Recognition of the phosphatase SixA by a minibinder

The starting design was a 73-residue minibinder set against the phosphohistidine phosphatase SixA from Verrucomicrobiota.

Target sequence: MRLYFLRHSAALDGPDDALRPLSPEGRQQARKLARFLKRGGISFDLAFTSPLVRARETLDLVLPITNAAAPIKPQVTSALLNETSATQFANWLARLPQTAGHVLLVGHEPTLSERVRRLLGLLNEEALELRKGAIACVRTENLRSGSLKFLVTPKLLGAGRTPP

Starting design: MKLEELLKFADDGYDSEDLYEDLMYGISNPNDPYAEKHAKELFKMYGFTPEQRKQGLKFFKKARKEVRKKQKQ

Co-folded model of the target and the binder:
């Protein structure tokens, strides 16, 4: 199984944290990532998001591009909130269908990096960090440990301006 | 001003379909309190001049007012 840990893209500031939407930059970050993944032949069998608006919007921009040929419905889960403990997340992850090959998970810092580091056996909290709009791909056989296949940031994809 | 004229304000390096989608999202949700802030940042990111940003915001507000009017019918 390959797990794709995507930190939601850049969001607008505002008084109600749960309702903060993506910024225009954040929407372009998500589209450029989705186009990059599609060019790499990546599509998803399952996709999950936290209930926060900025995470849901990130997933809503990604899936129509990556999964254009094989559409799937996004699933909302509290397991991707920062309030969810490492143990609760591990238990939730263990319930995923073992037949799923590619699973997208849209969440938040600091817990998203903590989940990735736990799978990689990394004890140093500074060893790996996900910037807004960054994605890490972890290959795992047992959902308890795995190997990092790639980590990509929006800067590497030319987020912001896209010359012809 | 027509929407098509507004879309032509974007810098050459930007996808006009992405701009259209982001504009229409804000127009179609006329009661969203974030929509005007989003539109202002959208126009700056797409390279609108200060005058073009004024024209764009005027169009945006007018279009949202018309959507609100239809929702009350």
């Amino acid at each position: 199984m390959r797990l794709y840990f995507l930190r939601h893209s850049a969001a607008l500031d505002g008084p109600d944290d749960a309702l903060r939407p993506l910024s225009p930059e954040g929407r372009q970050q998500a589209r450029k990532l989705a186009r990059f993944l599609k060019r790499g032949g990546i599509s998803f069998d399952l996709a999950f998001t936290s209930p926060l608006v900025r995470a849901r919007e990130t997933l809503d921009l990604v899936l129509p591009i990556t999964n254009a040929a094989a559409p799937i419905k996004p699933q909302v889960t509290s397991a991707l909130l920062n309030e969810t403990s490492a143990t609760q997340f591990a238990n939730w992850l263990a319930r995923l269908p073992q037949t799923a090959g590619h699973v997208l998970l849209v969440g938040h810092e600091p817990t998203l990096s903590e989940r990735v580091r736990r799978l990689l056996g990394l004890l140093n909290e500074e060893a790996l960090e996900l910037r807004k709009g960054a994605i890490a791909c972890v290959r795992t056989e047992n959902l308890r440990s795995g190997s990092l296949k790639f980590l990509v940031t929006p800067k590497l994809l030319g987020a912001g301006r896209t010359p012809p | 001003m027509k929407l098509e004229e507004l879309l032509k304000f974007a810098d050459d390096g930007y996808d006009s379909e992405d701009l259209y989608e982001d504009l229409m999202y804000g127009i179609s949700n006329p009661n969203d309190p974030y929509a005007e802030k989003h539109a202002k940042e959208l126009f700056k990111m797409y390279g609108f001049t200060p005058e073009q940003r004024k024209q764009g915001l005027k169009f945006f507000k007018k279009a949202r007012k018309e959507v609100r009017k239809k929702q009350k019918q």

The binder rested mainly on its second and third helices. On the second, Asp18, Glu21 and Asp22 formed salt bridges with the target's Arg27, Arg31 and Arg35. The third covered the target's Leu12, Pro21 and Pro24. All structures and binding outcomes here were computed, and none was measured. Each mutant of the binder was compared with the best design so far, called the reference.

With Y34K and K37L introduced, predicted affinity fell sharply. Tyr34 had lain against the target's Leu12, Gly14 and Pro21, and Lys37 had hydrogen-bonded to the backbone of its Asp13. The mutant could not be placed reliably, perhaps because a charge at position 34 suited that largely nonpolar patch poorly.

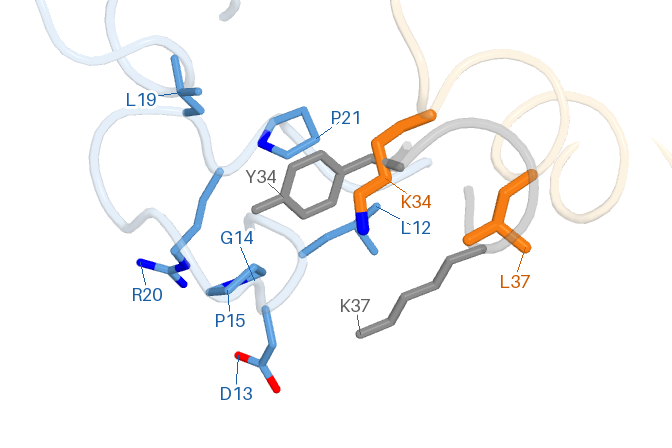
Y34K and K37L near the target's Leu12, Asp13 and Pro21, with old side chains gray, new ones orange and target residues blue. Throughout, dashed lines are the polar contacts of just the one model drawn; only those that persist from model to model count as bonds in the text.

D11P with D12E left an equally good binder in the model. Pro11 gave up a salt bridge to the target's Arg161 and only grazed its Pro164, while position 12 stayed unengaged. The bridge seemed dispensable, although new contacts from the binder's Tyr14 and Tyr34 may have compensated.

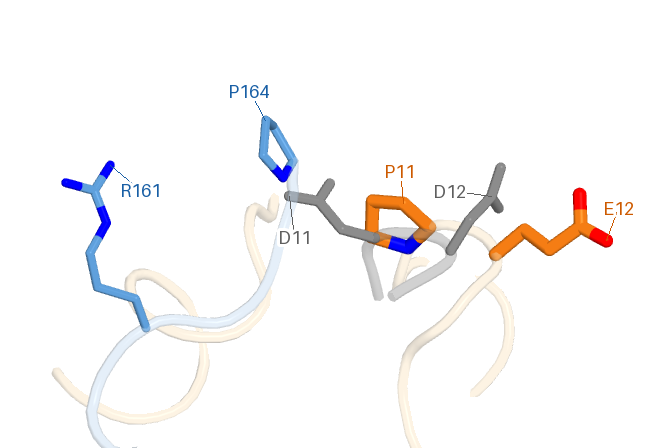
D11P and D12E with the target's Arg161 and Pro164.

Y14F with D18P was a probable severe impairment, and no dependable pose emerged. Tyr14 had leaned on the target's Arg161, while Asp18 had engaged its Gln28, Arg31 and Arg35. Proline removes the charge and lacks the backbone hydrogen that a helix uses, making it the likelier cause.

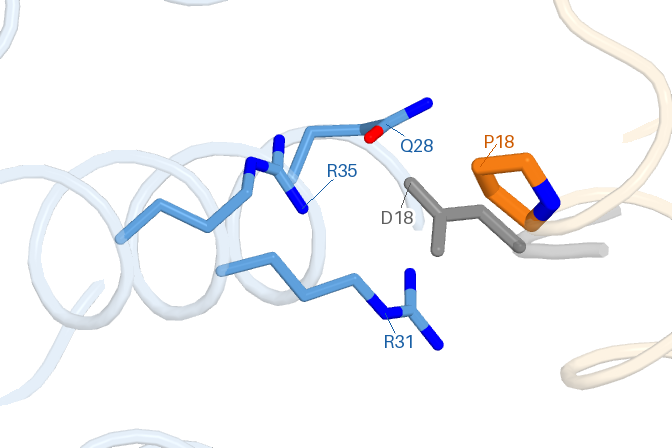
D18P with the target's Gln28, Arg31 and Arg35.

When E41S and M45K were applied, computed binding weakened greatly and the pose became uncertain. Both original side chains had covered the target's Pro24, with Met45 also reaching its Glu25 and Gln28. A short serine and a charged lysine plausibly made a poorer cover for the proline ring.

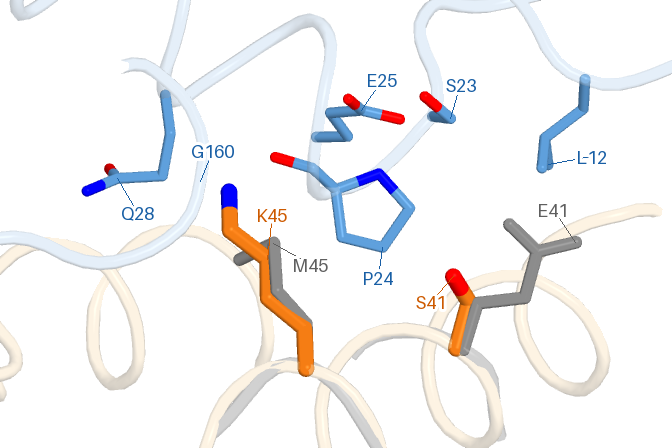
E41S and M45K laid onto the earlier pose, near the target's Pro24, Glu25 and Gln28.

Swapping in E21Y and K37L left predicted binding about the same. Tyr21 lost the salt bridge to the target's Arg31, and Leu37 traded the backbone hydrogen bond for nonpolar contact with the target's Leu12. Since K37L was tolerated here, Y34K became the stronger suspect in the first mutant.

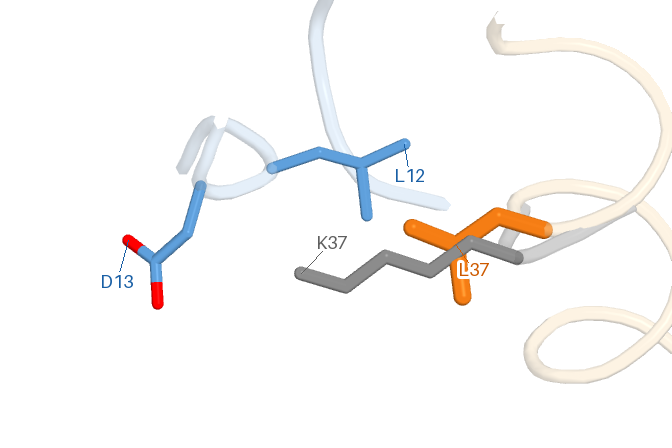
K37L with the target's Leu12 and Asp13.

With N29M and M45L introduced, predicted affinity rose, and this mutant became the reference. Position 29 made no lasting contact in either form. Leu45 kept the target's Pro24 but let go of its Glu25 and Gln28. Leucine favors helices and is less flexible than methionine, which may have helped, though the two mutations were not separated.

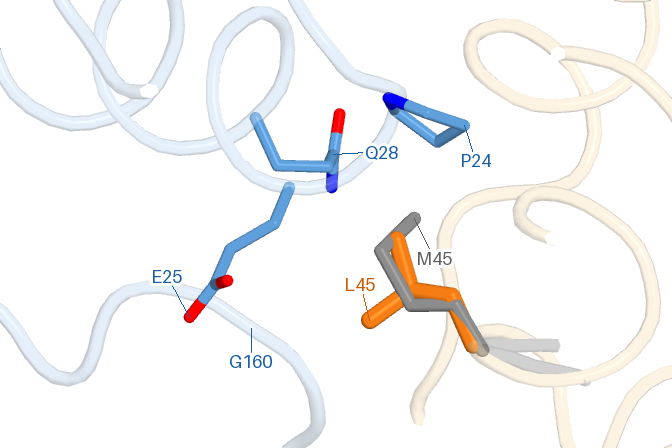
M45L with the target's Pro24, Glu25 and Gln28.

E41W with L42M left a much weaker binder in the model, without a trustworthy pose. Glu41 and Leu42 had both rested against the target's Pro24. The bulky indole may have crowded that site, or methionine may have fitted it less well.

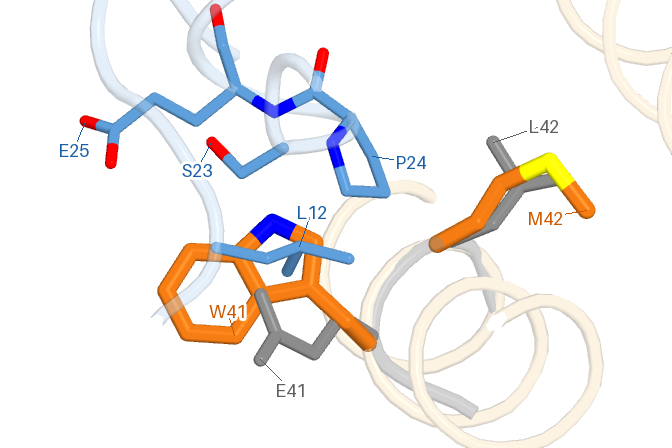
E41W and L42M laid onto the earlier pose, near the target's Leu12 and Pro24.

D11P with Y46F was a probable impairment. Asp11 was already disengaged in this reference, and Tyr46 had only brushed the target's Gln28. The pose shifted, leaving Pro11 and Phe46 grazing the target's Gly160 and Arg161, respectively. New hydrogen bonds formed elsewhere, but the binder's Asp18 and Asp22 lost packing against the target's Gln28 and Arg27. The earlier tolerance of D11P pointed tentatively to Y46F.

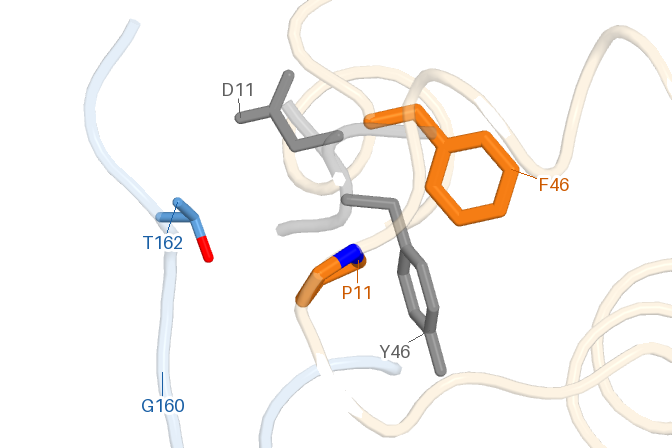
D11P and Y46F near the target's Gly160 and Thr162, with the old binder laid onto the new pose.

When Y14L and H38R were applied, computed binding persisted essentially unchanged. Leu14 lost touch with the target's Arg161. Arg38 retained histidine's contacts with the target's Leu12 and Pro24, though not its Ser23, presumably using the nonpolar stretch of its side chain.

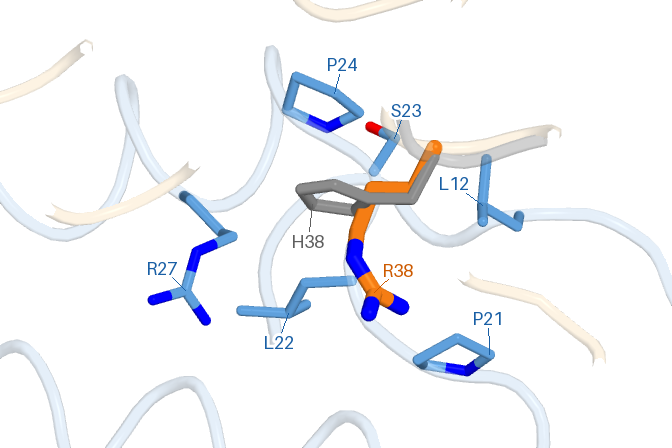
H38R with the target's Leu12, Ser23 and Pro24.

Swapping in Y34Q and Y46D left a far weaker predicted binder, with no reliable placement. Position 34 had again turned polar opposite the target's Leu12, Gly14 and Pro21, and position 46 had again lost its tyrosine. Either change could have been responsible.

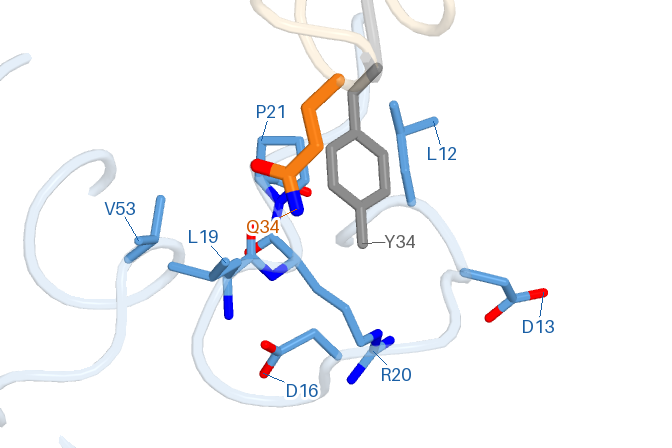
Y34Q laid onto the earlier pose, near the target's Leu12, Arg20 and Pro21.

With S28N and H38F introduced, predicted affinity rose, and both were carried forward. Position 28 of the binder stayed out of steady contact. Phe38 met the target's Leu12, Ser23 and Pro24 and also its Arg27, which histidine no longer reached in the reference. A larger, nonpolar ring probably filled this site better, although S28N may have contributed.

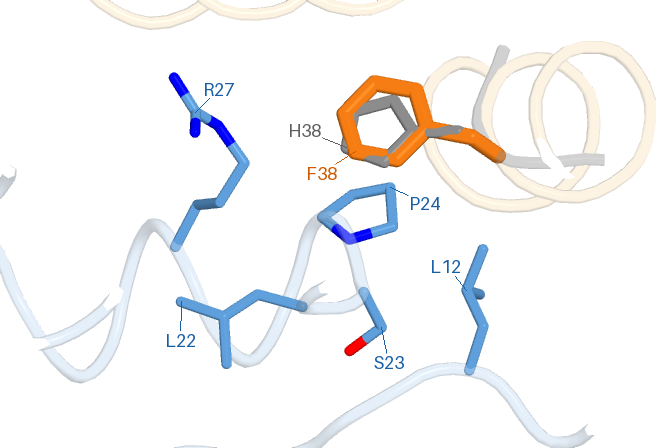
H38F with the target's Leu12, Ser23, Pro24 and Arg27.

D11G with Y34L left a stronger binder in the model, which became the reference. Position 11 remained unengaged, and Leu34 only skimmed the target loop that tyrosine had pressed against. The binder's Lys37 lost its backbone hydrogen bond, while its Leu45 gained the target's Gln28. These contacts did not readily explain the improvement, but position 34 evidently needed no aromatic ring.

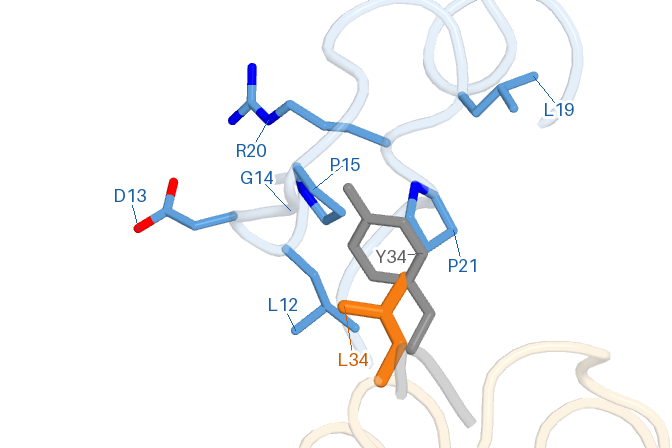
Y34L with the target's Leu12, Asp13, Gly14 and Pro21.

D18A with E41M was a probable impairment. Ala18 still touched the target's Arg31 but could not form salt bridges with it or with Arg35. Met41 added the target's Leu12 to its contact with Pro24, while the binder's Lys37 and Leu45 lost some packing. The missing charge pairing was the most plausible cost.

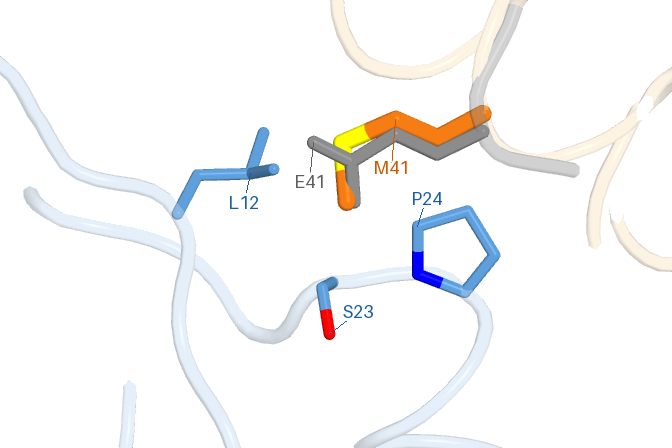
E41M with the target's Leu12, Ser23 and Pro24.

When D12E and Y14K were applied, computed binding was little changed. Position 12 again made no steady contact. Lys14 replaced a faint touch on the target's Arg161 with a positive charge near its Arg35, a potential repulsion that this binder loop seemed to tolerate.

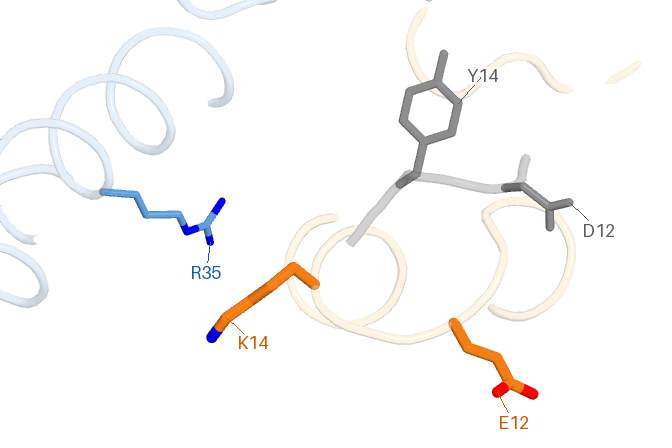
D12E and Y14K with the target's Arg35, the old binder laid onto the new pose.

Swapping in S16T and G26A left an equally good predicted binder. Both positions lay in the second helix, and neither engaged the target before or after, consistent with the small effect.

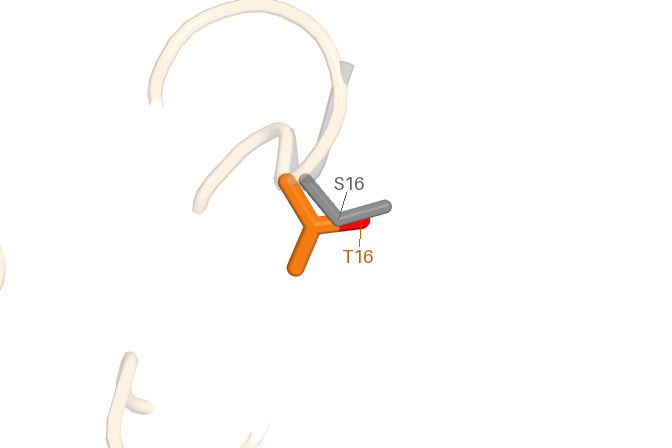
S16T, with no target residue close enough to be drawn.

With D18Y and L45K introduced, predicted affinity fell steeply. Tyr18 lay against the target's Arg31 and hydrogen-bonded to its Arg35, but both salt bridges were gone. Lys45 gained a salt bridge to the target's Glu25 and a hydrogen bond to its Gln28, yet left Pro24. The new polar contacts apparently could not repay these losses.

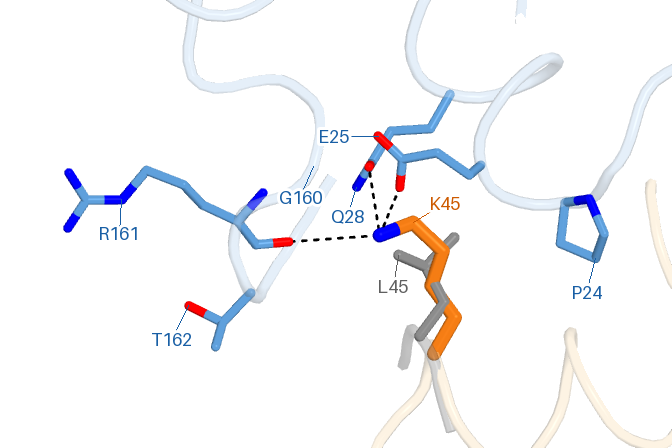
L45K with the target's Pro24, Glu25 and Gln28.

The best design combined D11G, S28N, N29M, Y34L, H38F and M45L. It was predicted to bind far better than the starting design, with a confidently modelled interface.

Final design: MKLEELLKFAGDGYDSEDLYEDLMYGINMPNDPLAEKFAKELFKLYGFTPEQRKQGLKFFKKARKEVRKKQKQ

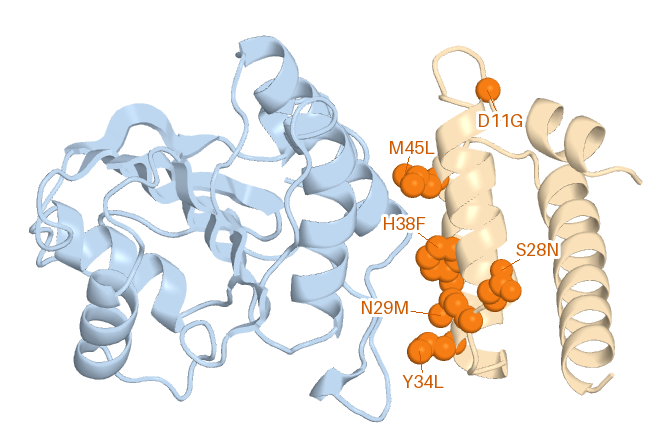
The final complex, with the target pale blue, the binder pale orange and the mutated side chains as orange spheres.

The predictions favored a binder that answered the target's arginines with acids. Asp18 paired with the target's Arg31 and Arg35, and every mutant that replaced it fared worse. Asp22 paired with the target's Arg27 and Arg31, and Tyr25 hydrogen-bonded to its Glu57, though neither was varied. The bridge from Glu21 appeared less important, and the binder's loop positions 11, 12 and 14 were permissive.

Around the target's Leu12 and Pro24, the predictions favored mostly nonpolar cover: phenylalanine at binder position 38 and leucine at 34, 42 and 45, with Lys37 and Glu41 contributing packing. They argued against lysine or glutamine at 34, lysine at 45, proline at 18, and replacing Glu41 or Tyr46. Because the mutations always came in pairs, each of these preferences remained an inference.